# Shaping a minibinder for a Bradyrhizobium cupin

Our target is a cupin type-2 domain-containing protein from Bradyrhizobium.

Target sequence: MNQPQPVKDASPLYEVERRAEHATRPGFRIVELQLSATQKVPWHTHSNISDTFYVLEGQMRLFLQDPKEEVNLRPGEVYAVRPTRPHLVTNAGTTSLTFLVLQGVGEYDFVPLLKS

Starting binder sequence: QARRRRRRRRRIIRALRRIIRAFFPNVPDRDIDEMFAAFIDHYRGGDRGRRRLREMFEEILGDFRDEDVDILIRLFRIFEEYSIEREERRRRQ

Modelled complex:
């Protein structure tokens, strides 16, 4: 089984309309992302940190595994993904999706999941 | 209107509470309640609220910087600004 390599900076791995960092400290990040209707944050895990999503505008559809789950988030709604849990972030609407992802507490990495 | 603002702010506080629980699952609910009471006092213009938030962040996080308080305030303002703009768009339609 080929293990994908963890990276410390995921920004080259997918395209977004806009990215802004609101906070960065050892073990803790707050990032704002804006996705077009077709952009996504691809399937991935984080080894040590939780991803907590807060939707600012638009509609998010979040796909997860371990266990398999599909979660829809409207503006103002929150969902937290525990460390090592695979997830995929998509835009469920036809206009831009804007959200915060709050990442911590722990050492950040991004572990892309490759489809075979 | 004051009633609409209070409802909006309560929703934002609930969201922030869920975020804090996700980050710090071992912090007791009473400490979270006290933190938000201090946050509300600060948001109403009180320097006591800001000092209280600093004390609580240091106690909960074990390490404090002035920007930690500012991060919480910034999150609240971001959430509020997006919510107000969304409500205004709804009313124009």
């Amino acid at each position: 089984m080929n293990q994908p390599q963890p990276v410390k900076d995921a920004s080259p791995l997918y395209e977004v309309e806009r990215r802004a960092e609101h906070a960065t400290r050892p073990g803790f990040r707050i990032v704002e992302l804006q996705l077009s209707a077709t952009q996504k944050v691809p399937w991935h895990t984080h080894s040590n940190i939780s991803d907590t999503f807060y939707v600012l505008e638009g509609q998010m559809r979040l796909f997860l595994q371990d266990p398999k789950e599909e979660v829809n988030l409207r503006p103002g709604e929150v969902y937290a993904v525990r460390p090592t849990r695979p997830h995929l972030v998509t835009n469920a609407g036809t206009t831009s999706l804007t959200f915060l992802v709050l990442q911590g507490v722990g050492e950040y990495d991004f572990v892309p999941l490759l489809k075979s | 209107q004051a009633r609409r603002r209070r409802r909006r702010r309560r929703r934002i506080i609930r969201a922030l509470r869920r975020i804090i629980r996700a980050f710090f699952p071992n912090v007791p609910d009473r400490d979270i309640d006290e933190m938000f009471a201090a946050f509300i006092d600060h948001y109403r213009g009180g320097d006591r609220g800001r000092r209280r938030l600093r004390e609580m962040f240091e106690e909960i996080l074990g390490d404090f910087r002035d920007e930690d308080v500012d991060i919480l305030i910034r999150l609240f303002r971001i959430f509020e600004e997006y919510s107000i703009e969304r409500e205004e768009r709804r009313r124009r339609q």

Every structure and every shift in binding here is a computed prediction, unconfirmed by measurement.

## Helix 4 and the target's Y54 and L56

We begin with F24Y+F79Y+R86Y, which comes out far behind our baseline, the starting binder, in the prediction. On the baseline's helix 4, F79 rests against target Y54 and L100. Binder R86 hydrogen-bonds to the target's L56 backbone, forms a salt bridge with its E57 and touches its P75, while loop residue F24 has no steady partner. The mutant cannot be placed reliably, perhaps because it loses that salt bridge or pushes a hydroxyl into a greasy patch.

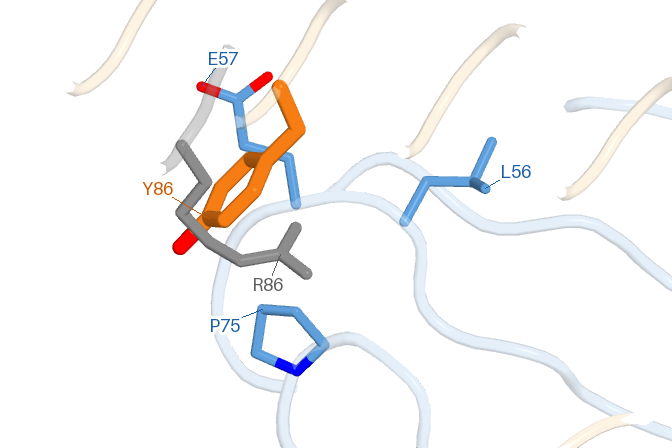
R86Y beside target L56, E57 and P75, with the old side chain in gray, the new one in orange and target residues in blue. The close-ups each come from a single predicted structure, whose polar contacts are dashed; only those that persist from model to model count as bonds in the text.

## Where helices 1 and 4 meet the strands

I19Q+F24L+L75F also lands far behind. In the baseline, I19 on helix 1 and L75 on helix 4 both reach target L102, and L75 also meets target I30. With no trustworthy model of the new complex, we can only infer that a polar glutamine or a bulky ring fits this hydrophobic surface poorly.

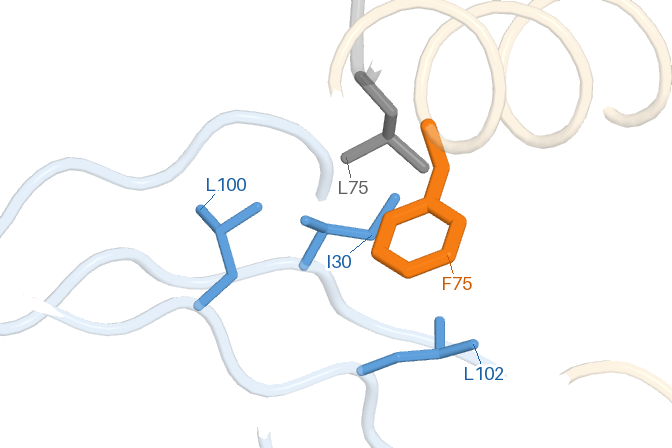
L75F with target I30, L100 and L102.

With I19T+F23D, the design falls far behind the baseline. Look at what the binder's F23 normally does: it lies across target F28, L102, Q103, G104 and V105. Aspartate replaces that broad ring with a charge that is costly to bury, and threonine offers target L102 less hydrocarbon than isoleucine does. Either could explain why no convincing binding arrangement emerges.

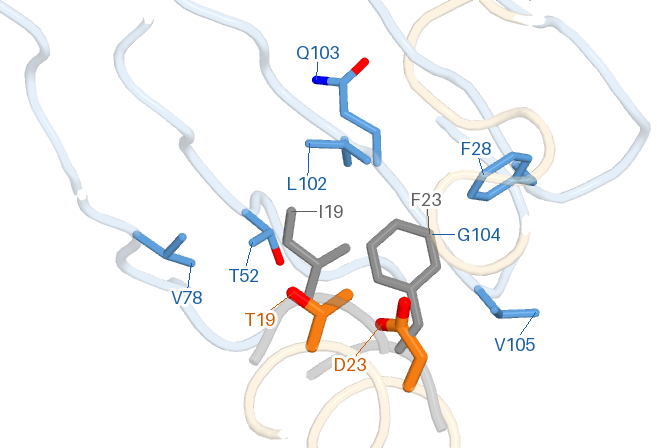
I19T+F23D, laid onto the baseline's pose, with target F28, T52, V78 and L102 through V105.

Now take A15Y+F79H, which the prediction puts far behind. Binder A15 and F79 both touch target Y54, from different helices. Tyrosine may be too large for the alanine's space, and histidine is more polar than the ring it replaces, but the mutant's placement is too uncertain to tell.

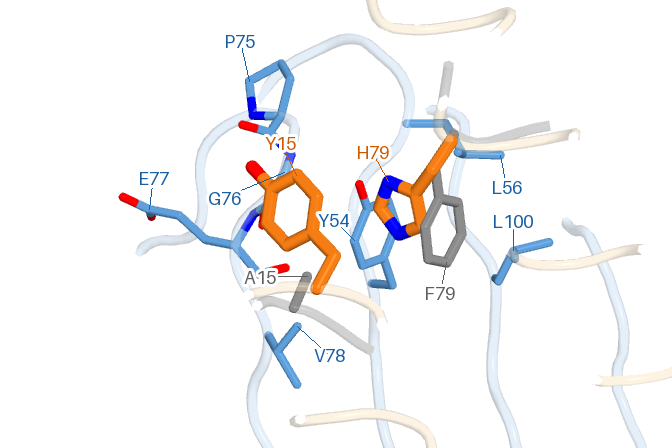
A15Y+F79H, laid onto the baseline's pose, near target residues including Y54, V78 and L100.

## Along the face of helix 4

I78M+R86Q comes out far behind. The baseline's I78 sits against target H22 and L56, and its R86 pairs with target E57. Methionine is more flexible than isoleucine, and neutral glutamine cannot make a salt bridge. Both are plausible costs, though we have no dependable complex to inspect.

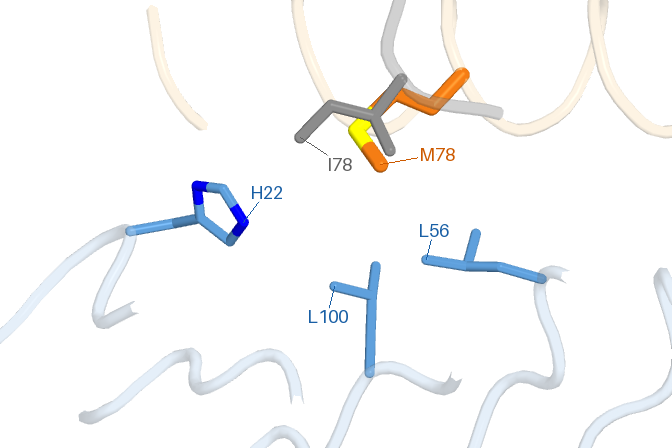
I78M among target H22, L56 and L100.

What about Y82L+R89K? It finishes far behind, with its position on the target unresolved. In the baseline, Y82 leans on target L56 and hydrogen-bonds to target E32, while R89 forms a salt bridge with target E57. Leucine gives up both the ring and its polar group; lysine keeps the charge but has fewer ways to hydrogen-bond.

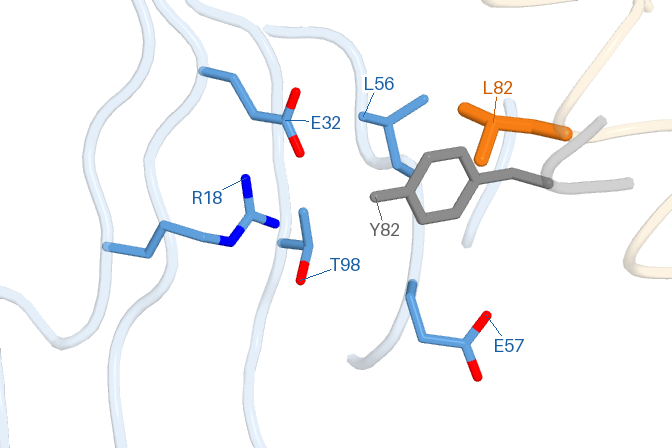
Y82L, laid onto the baseline's pose, with the target's R18, E32, L56, E57 and T98.

The pair I71T+L75I comes out behind in the prediction. Binder I71 normally covers target A23 and F28, and binder L75 covers target I30 and L102. Threonine is smaller and more polar, and isoleucine branches closer to the backbone than leucine. No clear docking results, so a looser hydrophobic fit is only an inference.

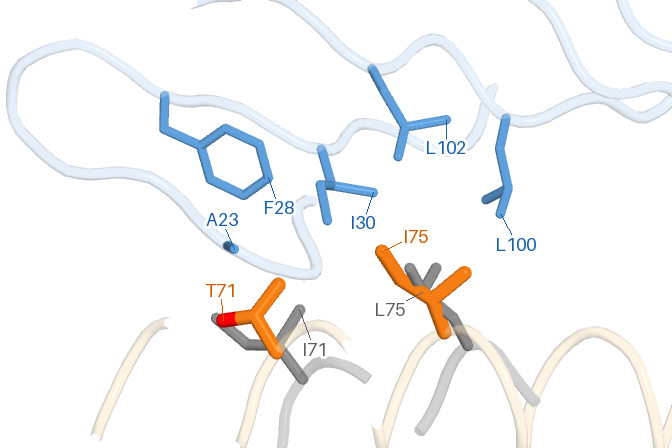
I71T+L75I against target A23, F28, I30, L100 and L102.

## Around the target's Y54

Next is A15L+R18Q+F79L, and it ends up behind the baseline. Two of these mutations alter the binder's contacts with target Y54. The third replaces binder R18, which lies along target V78 and hydrogen-bonds to its backbone. Crowding at 15 or a shorter reach at 18 might matter, but without a settled complex we cannot separate the three effects.

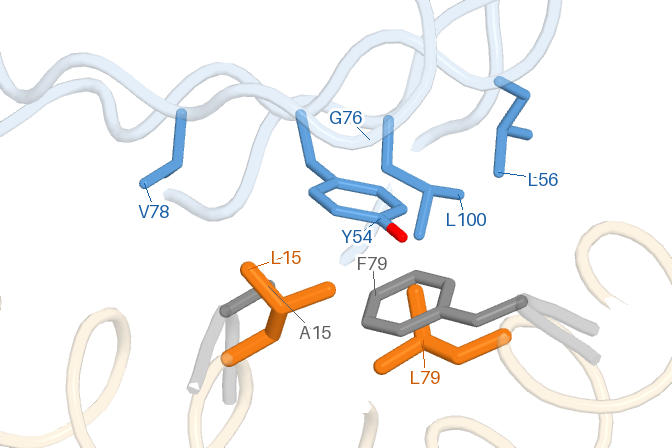
A15L+F79L with target Y54, L56, G76, V78 and L100.

For F79K+R86W, the prediction is far behind. Lysine brings a charge to where the binder's phenylalanine meets target Y54 and L100, and tryptophan cannot replace arginine's salt bridge to target E57. Each site plausibly gets unsuitable chemistry, although the mutant's orientation remains uncertain.

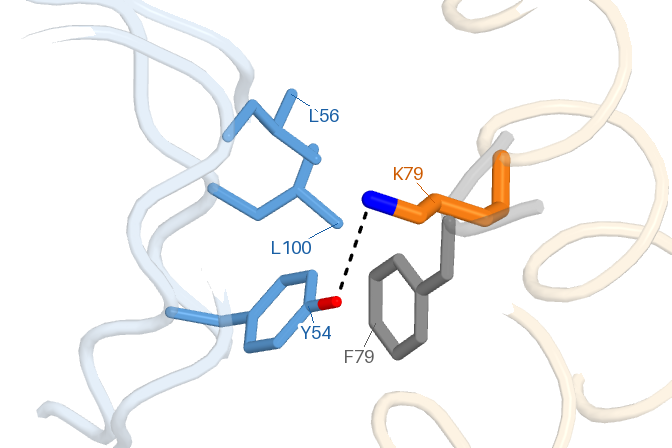
F79K beside target Y54, L56 and L100.

R74T+F79W likewise falls far behind, with no reliable bound structure. Binder R74 hydrogen-bonds to target H22 in the baseline, and threonine may be too short to do so. Tryptophan keeps position 79 aromatic but may need more room than target Y54 and L100 allow.

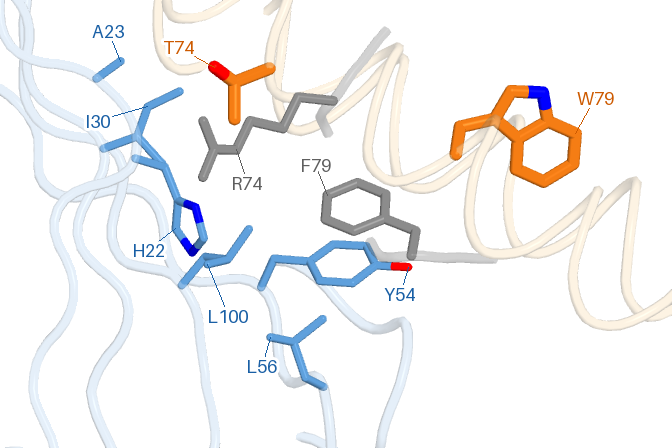
R74T+F79W, laid onto the baseline's pose, near target residues including H22, Y54 and L100.

V27I+F79L comes out ahead in the prediction, and both mutations enter the baseline. Binder L79 keeps the contact with target Y54 but drops the one with L100. Elsewhere, binder D68 now nestles against its salt-bridge partner, target R25. Loop position 27 has no steady target contact before or after.

These contacts don't readily explain the gain. We have also seen F79L in a design that falls behind, so the accompanying mutations matter, and we cannot credit leucine alone.

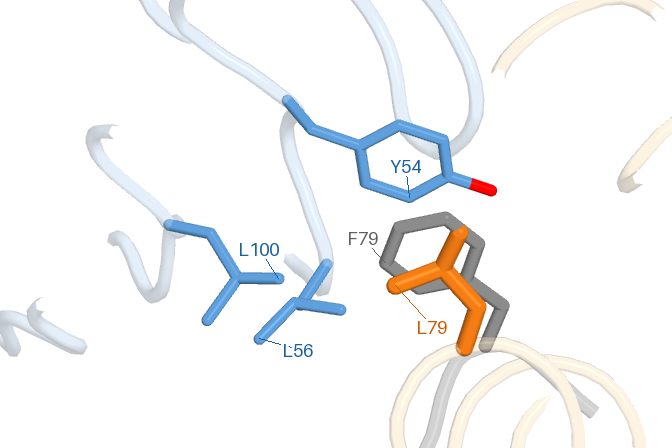
F79L next to target Y54, L56 and L100.

## The target's R25 and F28, and across to L56

From this baseline, F24L+D68M+Y82H moves far ahead, and we carry all three forward. Binder M68 trades aspartate's salt bridge with target R25 for contact with target F28. Binder H82 stays against target L56 but loses tyrosine's hydrogen bonds to the target's R18 and E32, along with its contact with T98. Binder L24 gives up a contact that F24 makes with target V105 in the baseline.

Helix 1 adjusts too. The binder's R18 leaves target V78 to hydrogen-bond with the G76 backbone, its I19 gains target Y54, and its F23 exchanges target Q103 for T52. Methionine against an aromatic ring may outweigh the lost polar contacts, but no design isolates it.

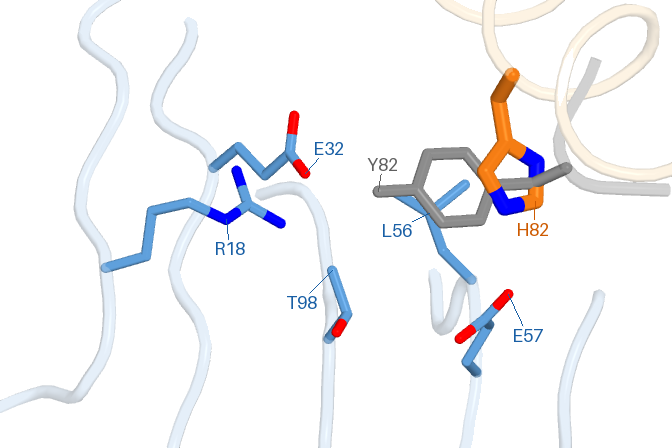
Y82H with the target's R18, E32, L56, E57 and T98.

I19P+R74F comes out far behind the new baseline and cannot be docked with confidence. Binder I19 normally touches target Y54, and proline, lacking a backbone NH, may disrupt helix 1. Binder R74 lies against target H22 and I30, close to the like charge of target R25. Phenylalanine removes that repulsion but cannot make arginine's hydrogen bond to the H22 backbone.

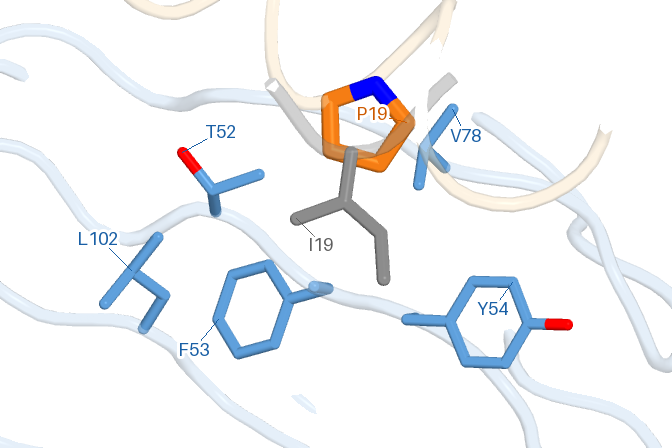
I19P, laid onto the baseline's pose, with target T52, F53, Y54, V78 and L102.

Consider F23L+L61I+H82W, which the prediction places far behind. Binder F23 spans target F28, T52, L102, G104 and V105, whereas leucine reaches only F28. On helix 3, position 61 loses its faint brush with target F28 and V105, and on helix 4, I71 lets go of target I30. Binder W82 keeps target L56 and adds E57. The shrunken footprint at 23 looks like the main cost, though that is an inference.

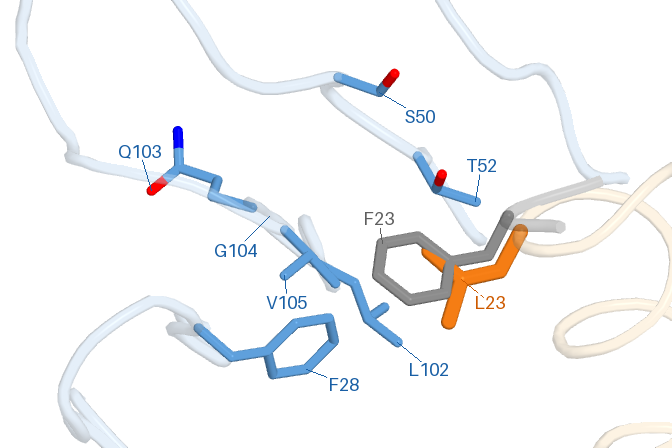
F23L with target F28, S50, T52 and L102 through V105.

With E67P+R74D, the design comes out ahead and becomes the baseline. Binder D74 gives up arginine's contacts with target H22 and I30, touches target A23 and forms a salt bridge with target R25, turning repulsion into attraction. Binder P67 keeps glutamate's contacts with target P26 and F28 but leaves R25, which binder D70 and I71 now touch. The binder's R18 also regains target V78.

The charge reversal is an appealing explanation, but proline is often comfortable near the start of a helix and may contribute as well.

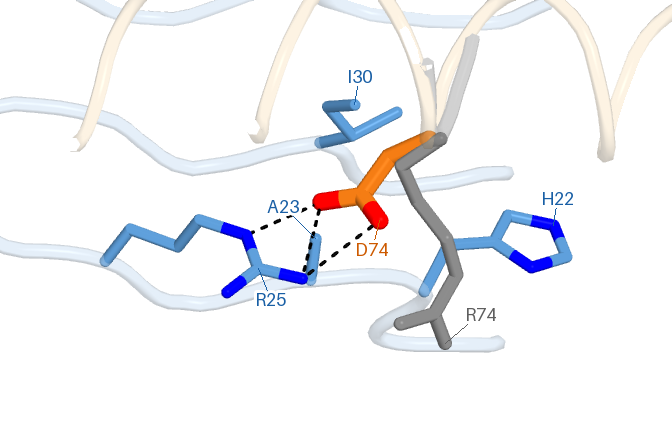
R74D beside target H22, A23, R25 and I30.

## Outside the contact surface

I40E+E85R comes out about level, so the baseline stands. Neither position 40 on binder helix 2 nor position 85 on helix 4 has a steady target contact, before or after. That probably explains why such marked changes in charge matter so little.

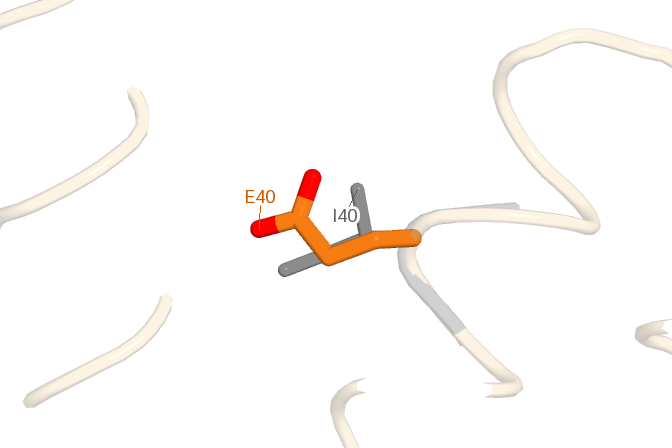
I40E, with no target residue near enough to draw.

## The whole interface

The best design carries F24L+V27I+E67P+D68M+R74D+F79L+Y82H. It comes out far ahead of the starting binder in the prediction, with a confidently modelled interface.

Final binder sequence: QARRRRRRRRRIIRALRRIIRAFLPNIPDRDIDEMFAAFIDHYRGGDRGRRRLREMFEEILGDFRDPMVDILIDLFRILEEHSIEREERRRRQ

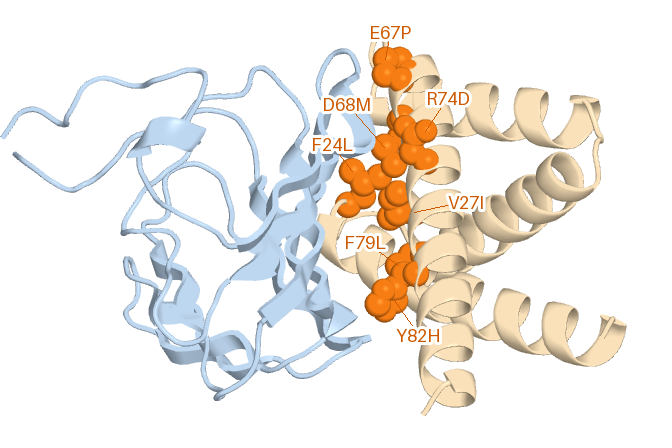
The final complex, with the target in pale blue, the binder in pale orange and side chains that differ from the start as orange spheres.

So what do the predictions favor? First, a hydrophobic face across the target's strands and neighboring loops. The binder's F23 spreads a broad ring over target F28, L102, G104 and V105, while its F64, P67, M68 and I71 gather around that same F28. Binder L75 and I78 cover target I30, and a small A15 joins aliphatic I19 and L79 at target Y54.

Second, they favor complementary polar groups around that face: acidic binder D70 and D74 for target R25, basic R89 for target E57, and the binder's long R18 for the target's G76 backbone. At binder position 82, the best design has a compact, polar ring against target L56 and E57.

They disfavor designs that shrink binder F23, enlarge A15, replace R86, put polar residues or proline at 19, or put charged, polar or larger side chains at 79. Because the mutations always come in groups, treat each of these as a lead to test on its own.